The binder covered a largely helical face of a DUF309 domain-containing protein from Kurthia, where aromatic and aliphatic side chains lay among charged ones and arginine-bearing loops lined the edges. All structures and binding changes described here came from computational prediction, and none was measured.

Target sequence: MHPMNHPAFVQFLTYFNGNQDFFECHEVLEDYWKEIAERERKHPLVGYIQLATGLYHWRRGNSRGAKTLLVRSHALLHAARTTPFAEKIDYDDLLHQIEQTRLAITEGARFETFSIGITDHLLKEMVQNEIEQLPVIDPDYLLNKHCLRDRTEVIEARELALATKQR

Starting binder sequence: QVLTGDELADKLFDAYEEGREEGLSYDEIAKRMLEILNSAMADAEAKGVAAPQFDFDASKYSGQQVINYMRMFIFLL

Structure prediction before any mutation:
Amino acid sequence: MHPMNHPAFVQFLTYFNGNQDFFECHEVLEDYWKEIAERERKHPLVGYIQLATGLYHWRRGNSRGAKTLLVRSHALLHAARTTPFAEKIDYDDLLHQIEQTRLAITEGARFETFSIGITDHLLKEMVQNEIEQLPVIDPDYLLNKHCLRDRTEVIEARELALATKQR
Amino acid sequence: QVLTGDELADKLFDAYEEGREEGLSYDEIAKRMLEILNSAMADAEAKGVAAPQFDFDASKYSGQQVINYMRMFIFLL
Repeated sequence: MHPMNHPAFVQFLTYFNGNQDFFECHEVLEDYWKEIAERERKHPLVGYIQLATGLYHWRRGNSRGAKTLLVRSHALLHAARTTPFAEKIDYDDLLHQIEQTRLAITEGARFETFSIGITDHLLKEMVQNEIEQLPVIDPDYLLNKHCLRDRTEVIEARELALATKQR
Repeated sequence: QVLTGDELADKLFDAYEEGREEGLSYDEIAKRMLEILNSAMADAEAKGVAAPQFDFDASKYSGQQVINYMRMFIFLL
């Protein structure tokens, strides 16, 4: 399977382009990266993770962290331009948009996003279909997902601990 | 004693994965990860080197919430 057709990468493009849910972008790509790259920190997937986490931090007002992440994302993705992870998107435009975003952060611009252009027709159709199925999400939830999502996971962990104790 | 960003990232990933494998609670895992991070920040400060900025007040949050933020924070290292 082409690495950009993997469900996790399709989900990343869906969240990035569809509803700007950068927390979920990070979640799906970190799982994919651990699955195929054994946590190699120079892997192309890290460049995509750093893009998503950079925008997450910028939206929350952490301009310094966001700038650092976009610099690192650009370096990794530039180095990866001849890999399969560059093949199905408008990669030159992606690298340009990352650099323009870094400059906007440096100049104190208001938060803004961009879309990743998809050049492969099959991938584009899959992502468009997934975007059409995305739920409407409260902007405050998108801003604070790292805190708000945790309530469900805490409940699940407590329930597992109680079940283990009964054994 | 000053860890590189890569070394610190690996220690934090290892602490999470090892703690899950050992069956530790999320609170116990978060405590181990915070100890690693706080030690690395103290070592950097003592040596006059720039320390990673951790902008999350862990004392206000559950272990799961701390872990969720730390997994994103690792990519700053």

In the starting model, binder helix 3 lay across this face, while helix 1 ran beside the target's R39 and R41. Every edit was made in the binder and judged against the reference, the best design up to that point, initially the starting sequence.

The Y61D and L76I design was predicted to bind more weakly than the reference. Binder loop position 61 had no lasting target contact with either side chain. In helix 3, L76 had rested against the target's G65, T68 and L69, with a backbone hydrogen bond to R72. Isoleucine kept only L69 and added H57 as the binder shifted. Branching close to the backbone may have fitted poorly, though Y61D could also have contributed.

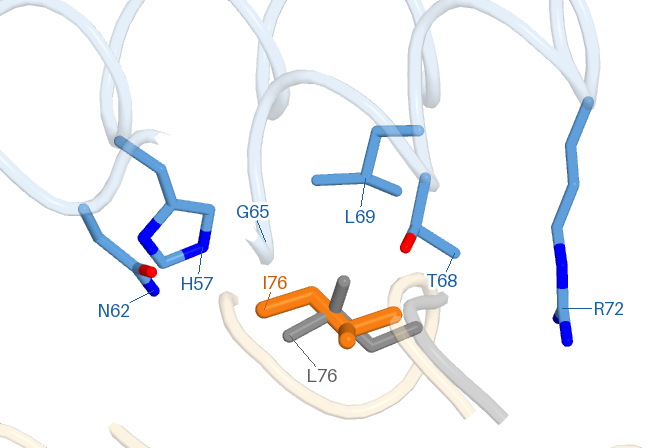
L76I near target H57, G65, T68, L69 and R72, with the old side chain gray, the new one orange and target residues blue. In every panel, a dashed line is a polar contact in that particular model; the description keeps to bonds found in a majority of the models.

Set against the reference, the E17N and F75I design had far inferior predicted binding. It could not be placed reliably on the target. Binder E17 in helix 1 had formed a salt bridge with target R39, while F75 in helix 3 had nestled among target H26, E30, W33 and I49. Losing either the charge or the broad aromatic ring could have been responsible.

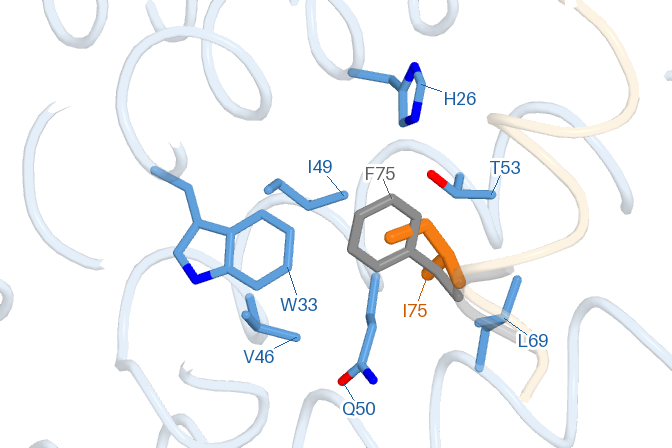
F75I among target H26, W33, V46, I49, Q50, T53 and L69.

Together, I74L and L76I were predicted to make a poorer binder, with no dependable binding geometry. Binder I74 in helix 3 had only grazed target R41. This second setback involving L76I cast more suspicion on isoleucine there, although it had again come with another edit.

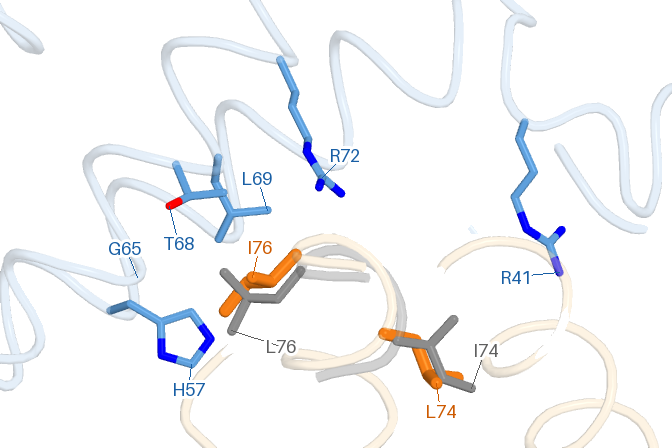
L76I and I74L with target R41, H57, G65, T68, L69 and R72.

With D6Y and D14W, the modelled complex seemed more loosely bound, and its arrangement was uncertain. Both helix 1 aspartates had formed salt bridges, D6 with target R41 and D14 with target R39. Neutral rings can lie against arginine but cannot balance its charge, which probably mattered here.

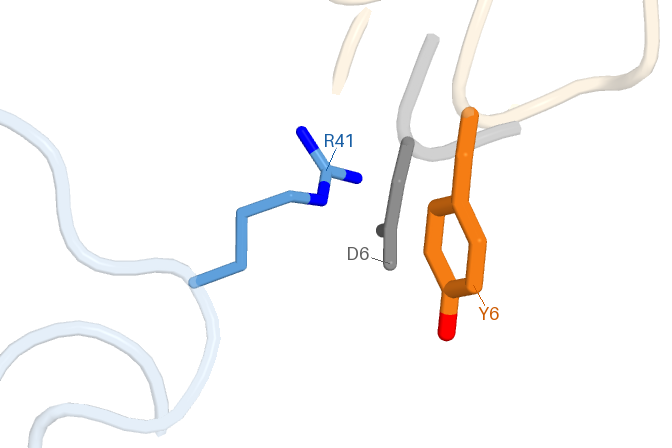
D6Y beside target R41.

The R71Q, I74F and L77I design was expected to bind much more weakly than the reference. No convincing placement emerged. Binder R71 in helix 3 had lain against target H26 and paired with E27 and E30, whereas I74 and the terminal L77 had only brushed the target. Removing the positive charge was the likeliest cause, though it was not tested alone.

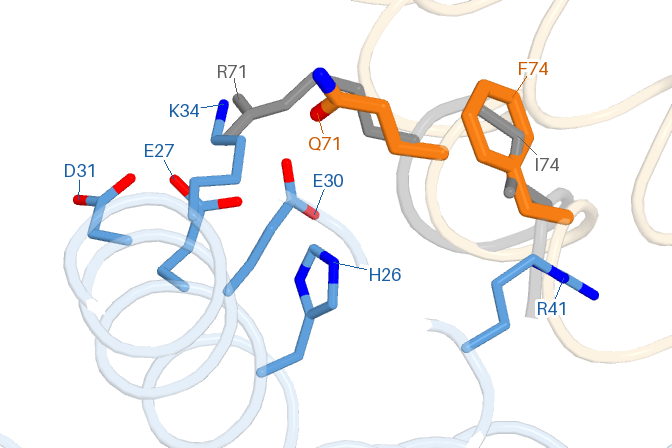
R71Q and I74F, overlaid on the earlier design's pose, near target H26, E27, E30, D31, K34 and R41.

Compared with the reference, the F56E and A58T design had superior predicted binding. Neither loop residue had held a steady target contact, but the new E56 formed a salt bridge with target R60, while T58 still made none. Binder Y61 and M72 also gained contact with target H146, the tyrosine through a hydrogen bond. The acid plausibly helped secure the loop, and both edits entered the new reference.

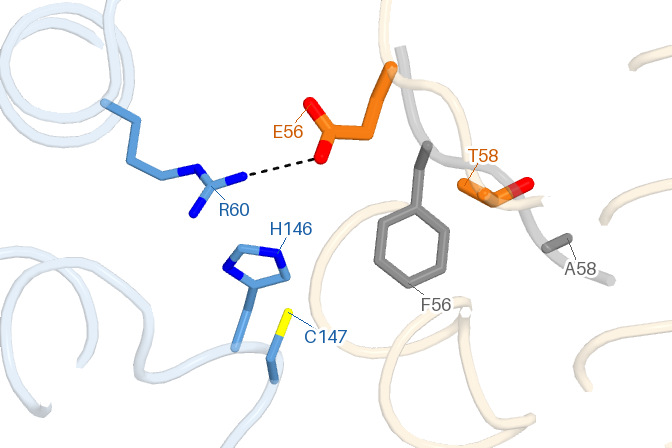
F56E and A58T with target R60, H146 and C147.

M41I, Q53H and F73Y were predicted to yield a better binder. In the loop, binder H53 preserved the glutamine's hydrogen bond and close contact with target R64. Binder positions 41 in helix 2 and 73 in helix 3 had no regular target partner before or after, although binder R71 gained a salt bridge with target D31. The contacts did not single out a cause, and all three edits were carried forward.

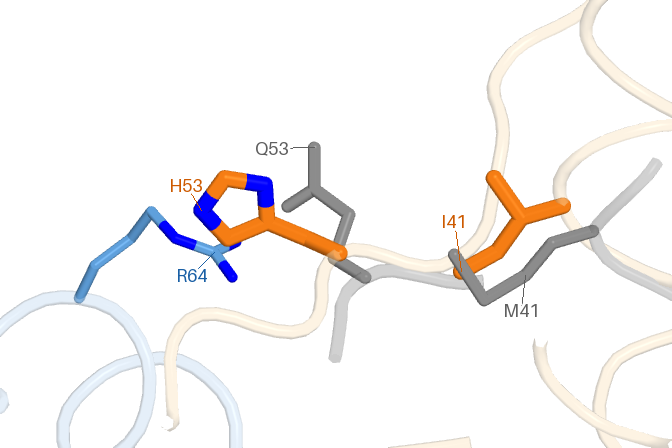
Q53H and M41I, with target R64.

With Y61S and M72H, the computed complex seemed far more loosely bound and lacked a reliable pose. Binder Y61 had reached target H146 and C147, a span probably too long for serine. M72 in helix 3 had sat among target F23, H26, T53 and Y56, a largely aromatic pocket likely to suit flexible, nonpolar methionine better than a polar ring.

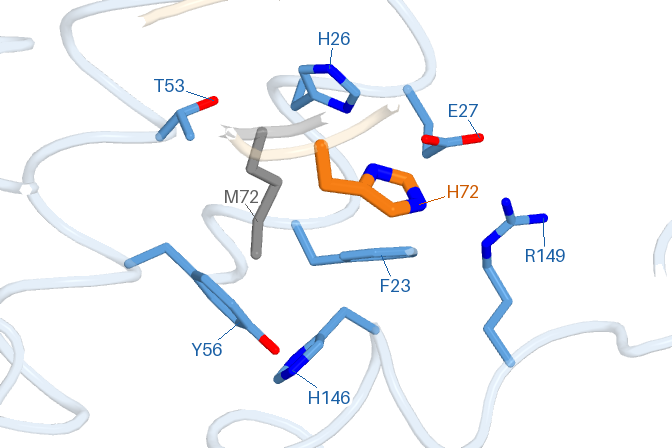
M72H among target F23, H26, E27, T53, Y56, H146 and R149.

The N68F and Y69F design was expected to show weaker binding than the reference. In helix 3, N68 had hydrogen-bonded to target R151 and the backbone of H146 and R149. F68 lay against target F23, Y56 and H146 but could not make those bonds. Binder position 69 traded target H57 for R60, the pose moved, and binder Y61 lost its hold on target H146. New contacts elsewhere apparently did not compensate.

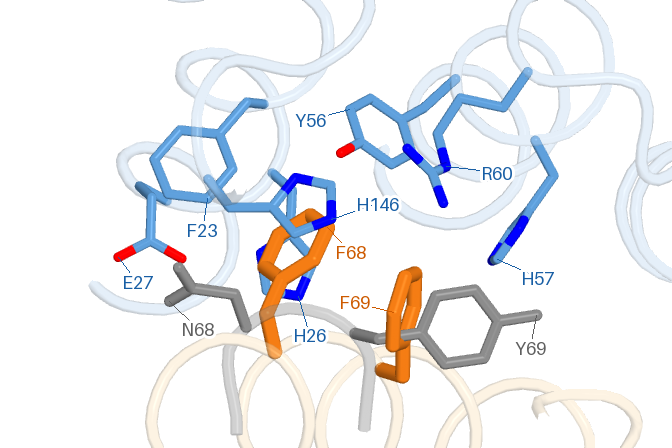
N68F and Y69F near target F23, H26, E27, Y56, H57, R60 and H146.

Set beside the reference, the A9E and N68S design was far inferior in predicted binding. Its position on the target was unresolved. Binder A9 in helix 1 had sat against target R41, where glutamate may have been too bulky despite its complementary charge. Serine at binder position 68, like phenylalanine, lacked the amide that had linked several target groups.

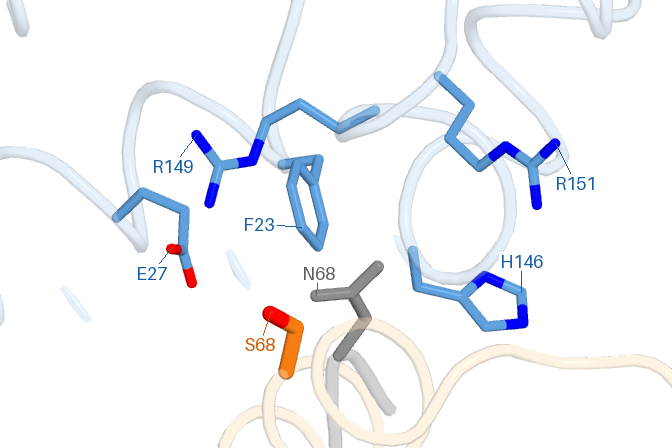
N68S with target F23, E27, H146, R149 and R151.

F13S, Y61I and L77Q were predicted to leave a much poorer binder, with no trustworthy placement. The edits removed the helix 1 ring that had leaned on target W33 and R39, and the tyrosine that had bonded to target H146. L77 had bonded to target R72 through its backbone, so the two aromatic losses seemed the stronger suspects.

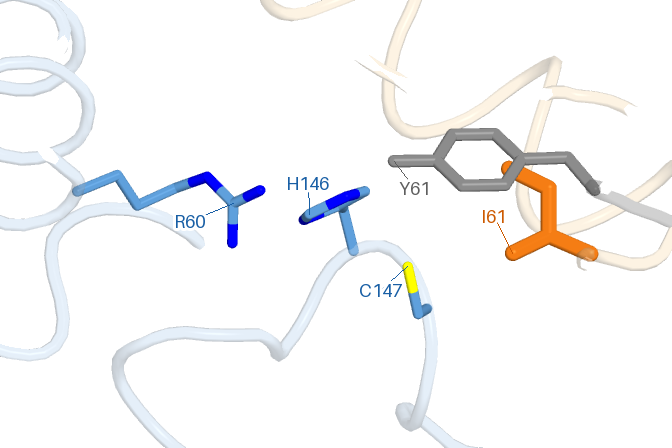
Y61I near target R60, H146 and C147.

With E17N, D55T and L77I, the modelled complex seemed much less tightly bound. Binder E17's salt bridges to target K34 and R39 gave way to hydrogen bonds with K34 and E38. The binder loop lost D55's salt bridge to target R64, while I77 retained the backbone bond to target R72. Binder D10 and F13 also lost target R39. Neutral polar groups were probably poor substitutes for acids facing these basic residues.

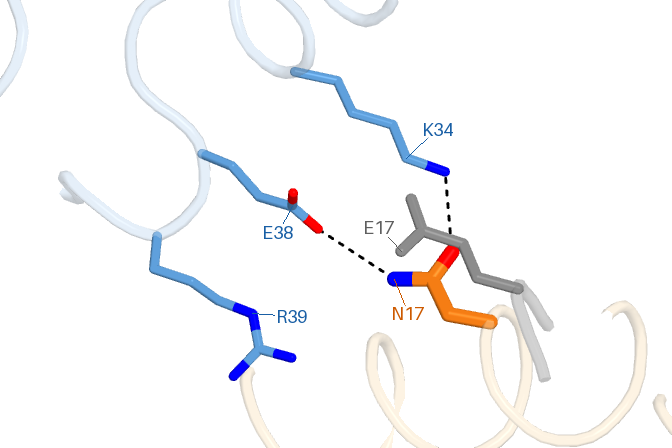
E17N beside target K34, E38 and R39.

The V49K and L76Q design was expected to bind more strongly than the reference. Binder loop position 49 made no persistent target contact either way. Q76 kept target T68, L69 and the backbone bond to R72, but gave up G65, and binder L77 lost its own bond to target R72. These contacts did not explain the gain, although glutamine, like leucine, avoids isoleucine's branching near the backbone. This design became the reference.

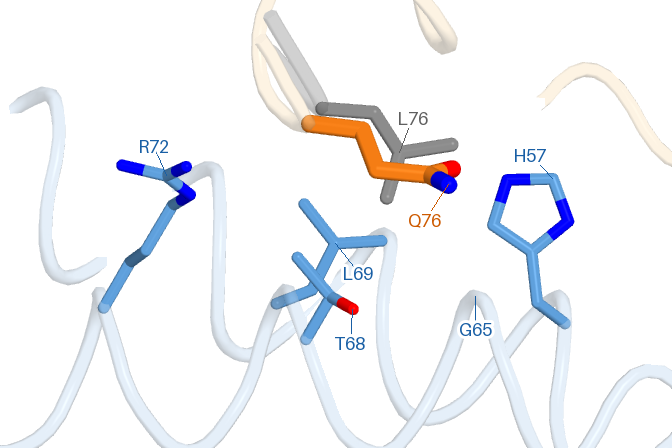
L76Q with target H57, G65, T68, L69 and R72.

Relative to the reference, the Y16D, R20M and E56W design had inferior predicted binding. The two helix 1 positions had offered little, only Y16's glancing contact with target R151. Binder W56 touched target H146 but gave up the salt bridge to R60, while binder Y61 lost target H146 and binder R71 lost target E30. This fitted the earlier suggestion that an acid suited position 56 better than an aromatic ring.

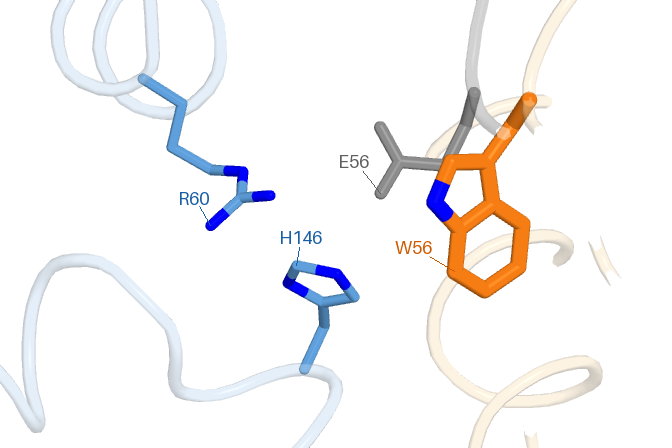
E56W near target R60 and H146.

D6E, R20E and M72F were predicted to produce a far poorer binder. E6 still touched target R41 but no longer formed the salt bridge, while E20 gained one with target R158. F72 occupied methionine's pocket without reaching target H146, and binder A9, E17 and N68 each lost a contact. The rigid ring or the longer acid may have disturbed the fit.

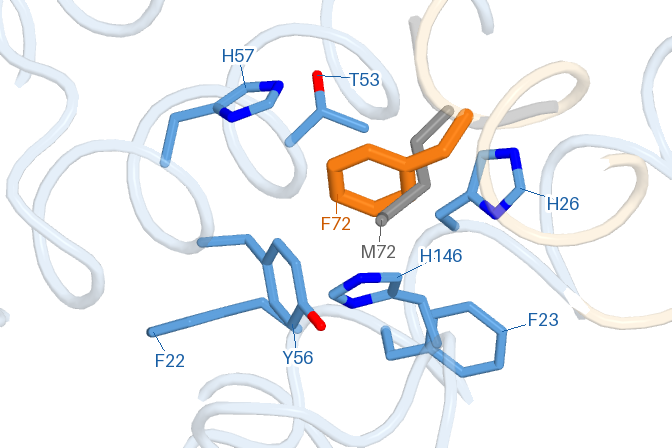
M72F among target F22, F23, H26, T53, Y56, H57 and H146.

With M72F and L77K, the computed complex seemed far looser, and no pose was well supported. Binder L77 had made a backbone bond to target R41, so lysine would have brought positive charge near an arginine. Every ring tried at binder position 72 had now accompanied a large decline, though always alongside other edits.

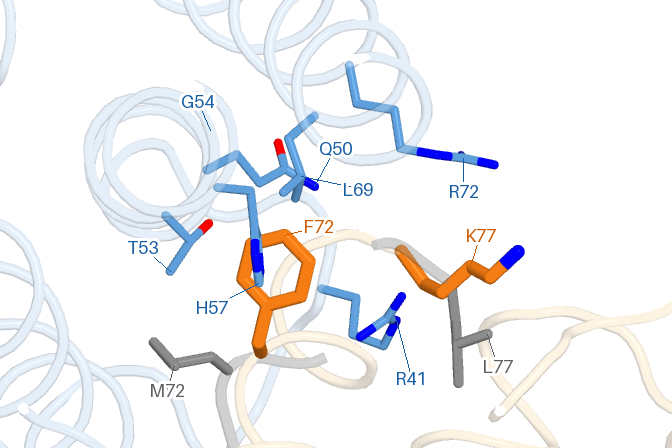
M72F and L77K, superimposed on the earlier design's pose, with target R41, Q50, T53, G54, H57, L69 and R72.

The E35D and S62T design was expected to bind about as well as the reference, which was retained. Both edits, in helix 2 and the loop respectively, were conservative, and neither position engaged the target consistently before or after.

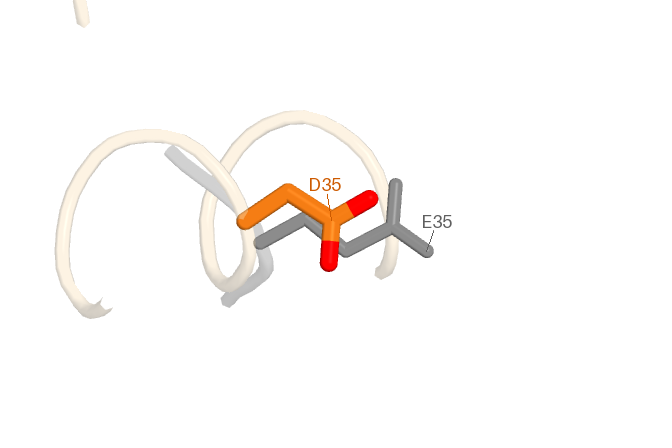
E35D, with no target residue near enough to be drawn.

Set against the reference, the Y26E and L77M design had far inferior predicted binding. Binder Y26 in helix 2 had rested on target I155, a nonpolar contact that glutamate did not keep. The backbone bond at binder position 77 moved from target R41 to R72, and binder M72, I74 and F75 each lost a contact, suggesting a disturbance that extended along helix 3.

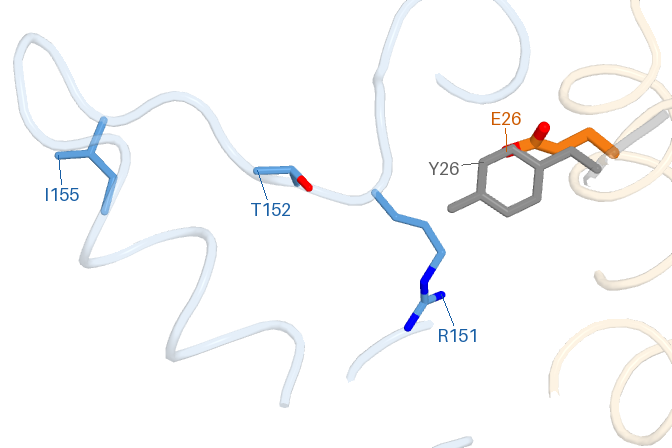
Y26E near target R151, T152 and I155.

The best design overall was the one produced by V49K and L76Q, which also carried F56E, A58T, M41I, Q53H and F73Y. Its modelled interface was confident, and its predicted binding was far better than that of the start.

Final binder sequence: QVLTGDELADKLFDAYEEGREEGLSYDEIAKRMLEILNSAIADAEAKGKAAPHFDEDTSKYSGQQVINYMRMYIFQL

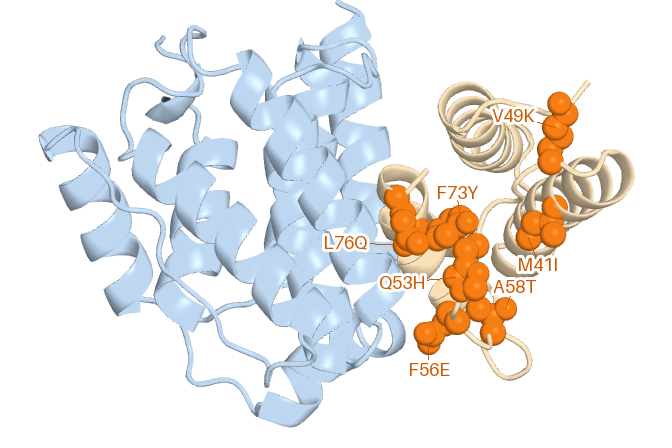
The whole final complex, with the target pale blue, the binder pale orange and side chains that differ from the start as orange spheres.

The predictions favored an interface built around binder helix 3, with the caution that edits always came in groups. This meant flexible methionine at 72 against target F23, H26, T53, Y56 and H146, and phenylalanine at 75 against target W33, V46 and I49. It also meant asparagine at 68 bonding to the target's H146, R149 and R151, a positive charge at 71 facing target E27 and E30, and glutamine or leucine at 76.

Around that core, the models favored binder acids at 6, 10, 14 and 17 facing target K34, R39 and R41, and in the loop at 55 and 56 near target R64 and R60. Binder aromatics at 13, 26 and 61 covered target W33, I155 and H146, respectively. The changes to avoid, on these predictions, were neutralizing those charges, removing those aromatics, replacing the amide at 68, or putting a ring at 72 or isoleucine at 76. Every design that replaced the binder's terminal leucine also fared much worse, so the predictions favored keeping it.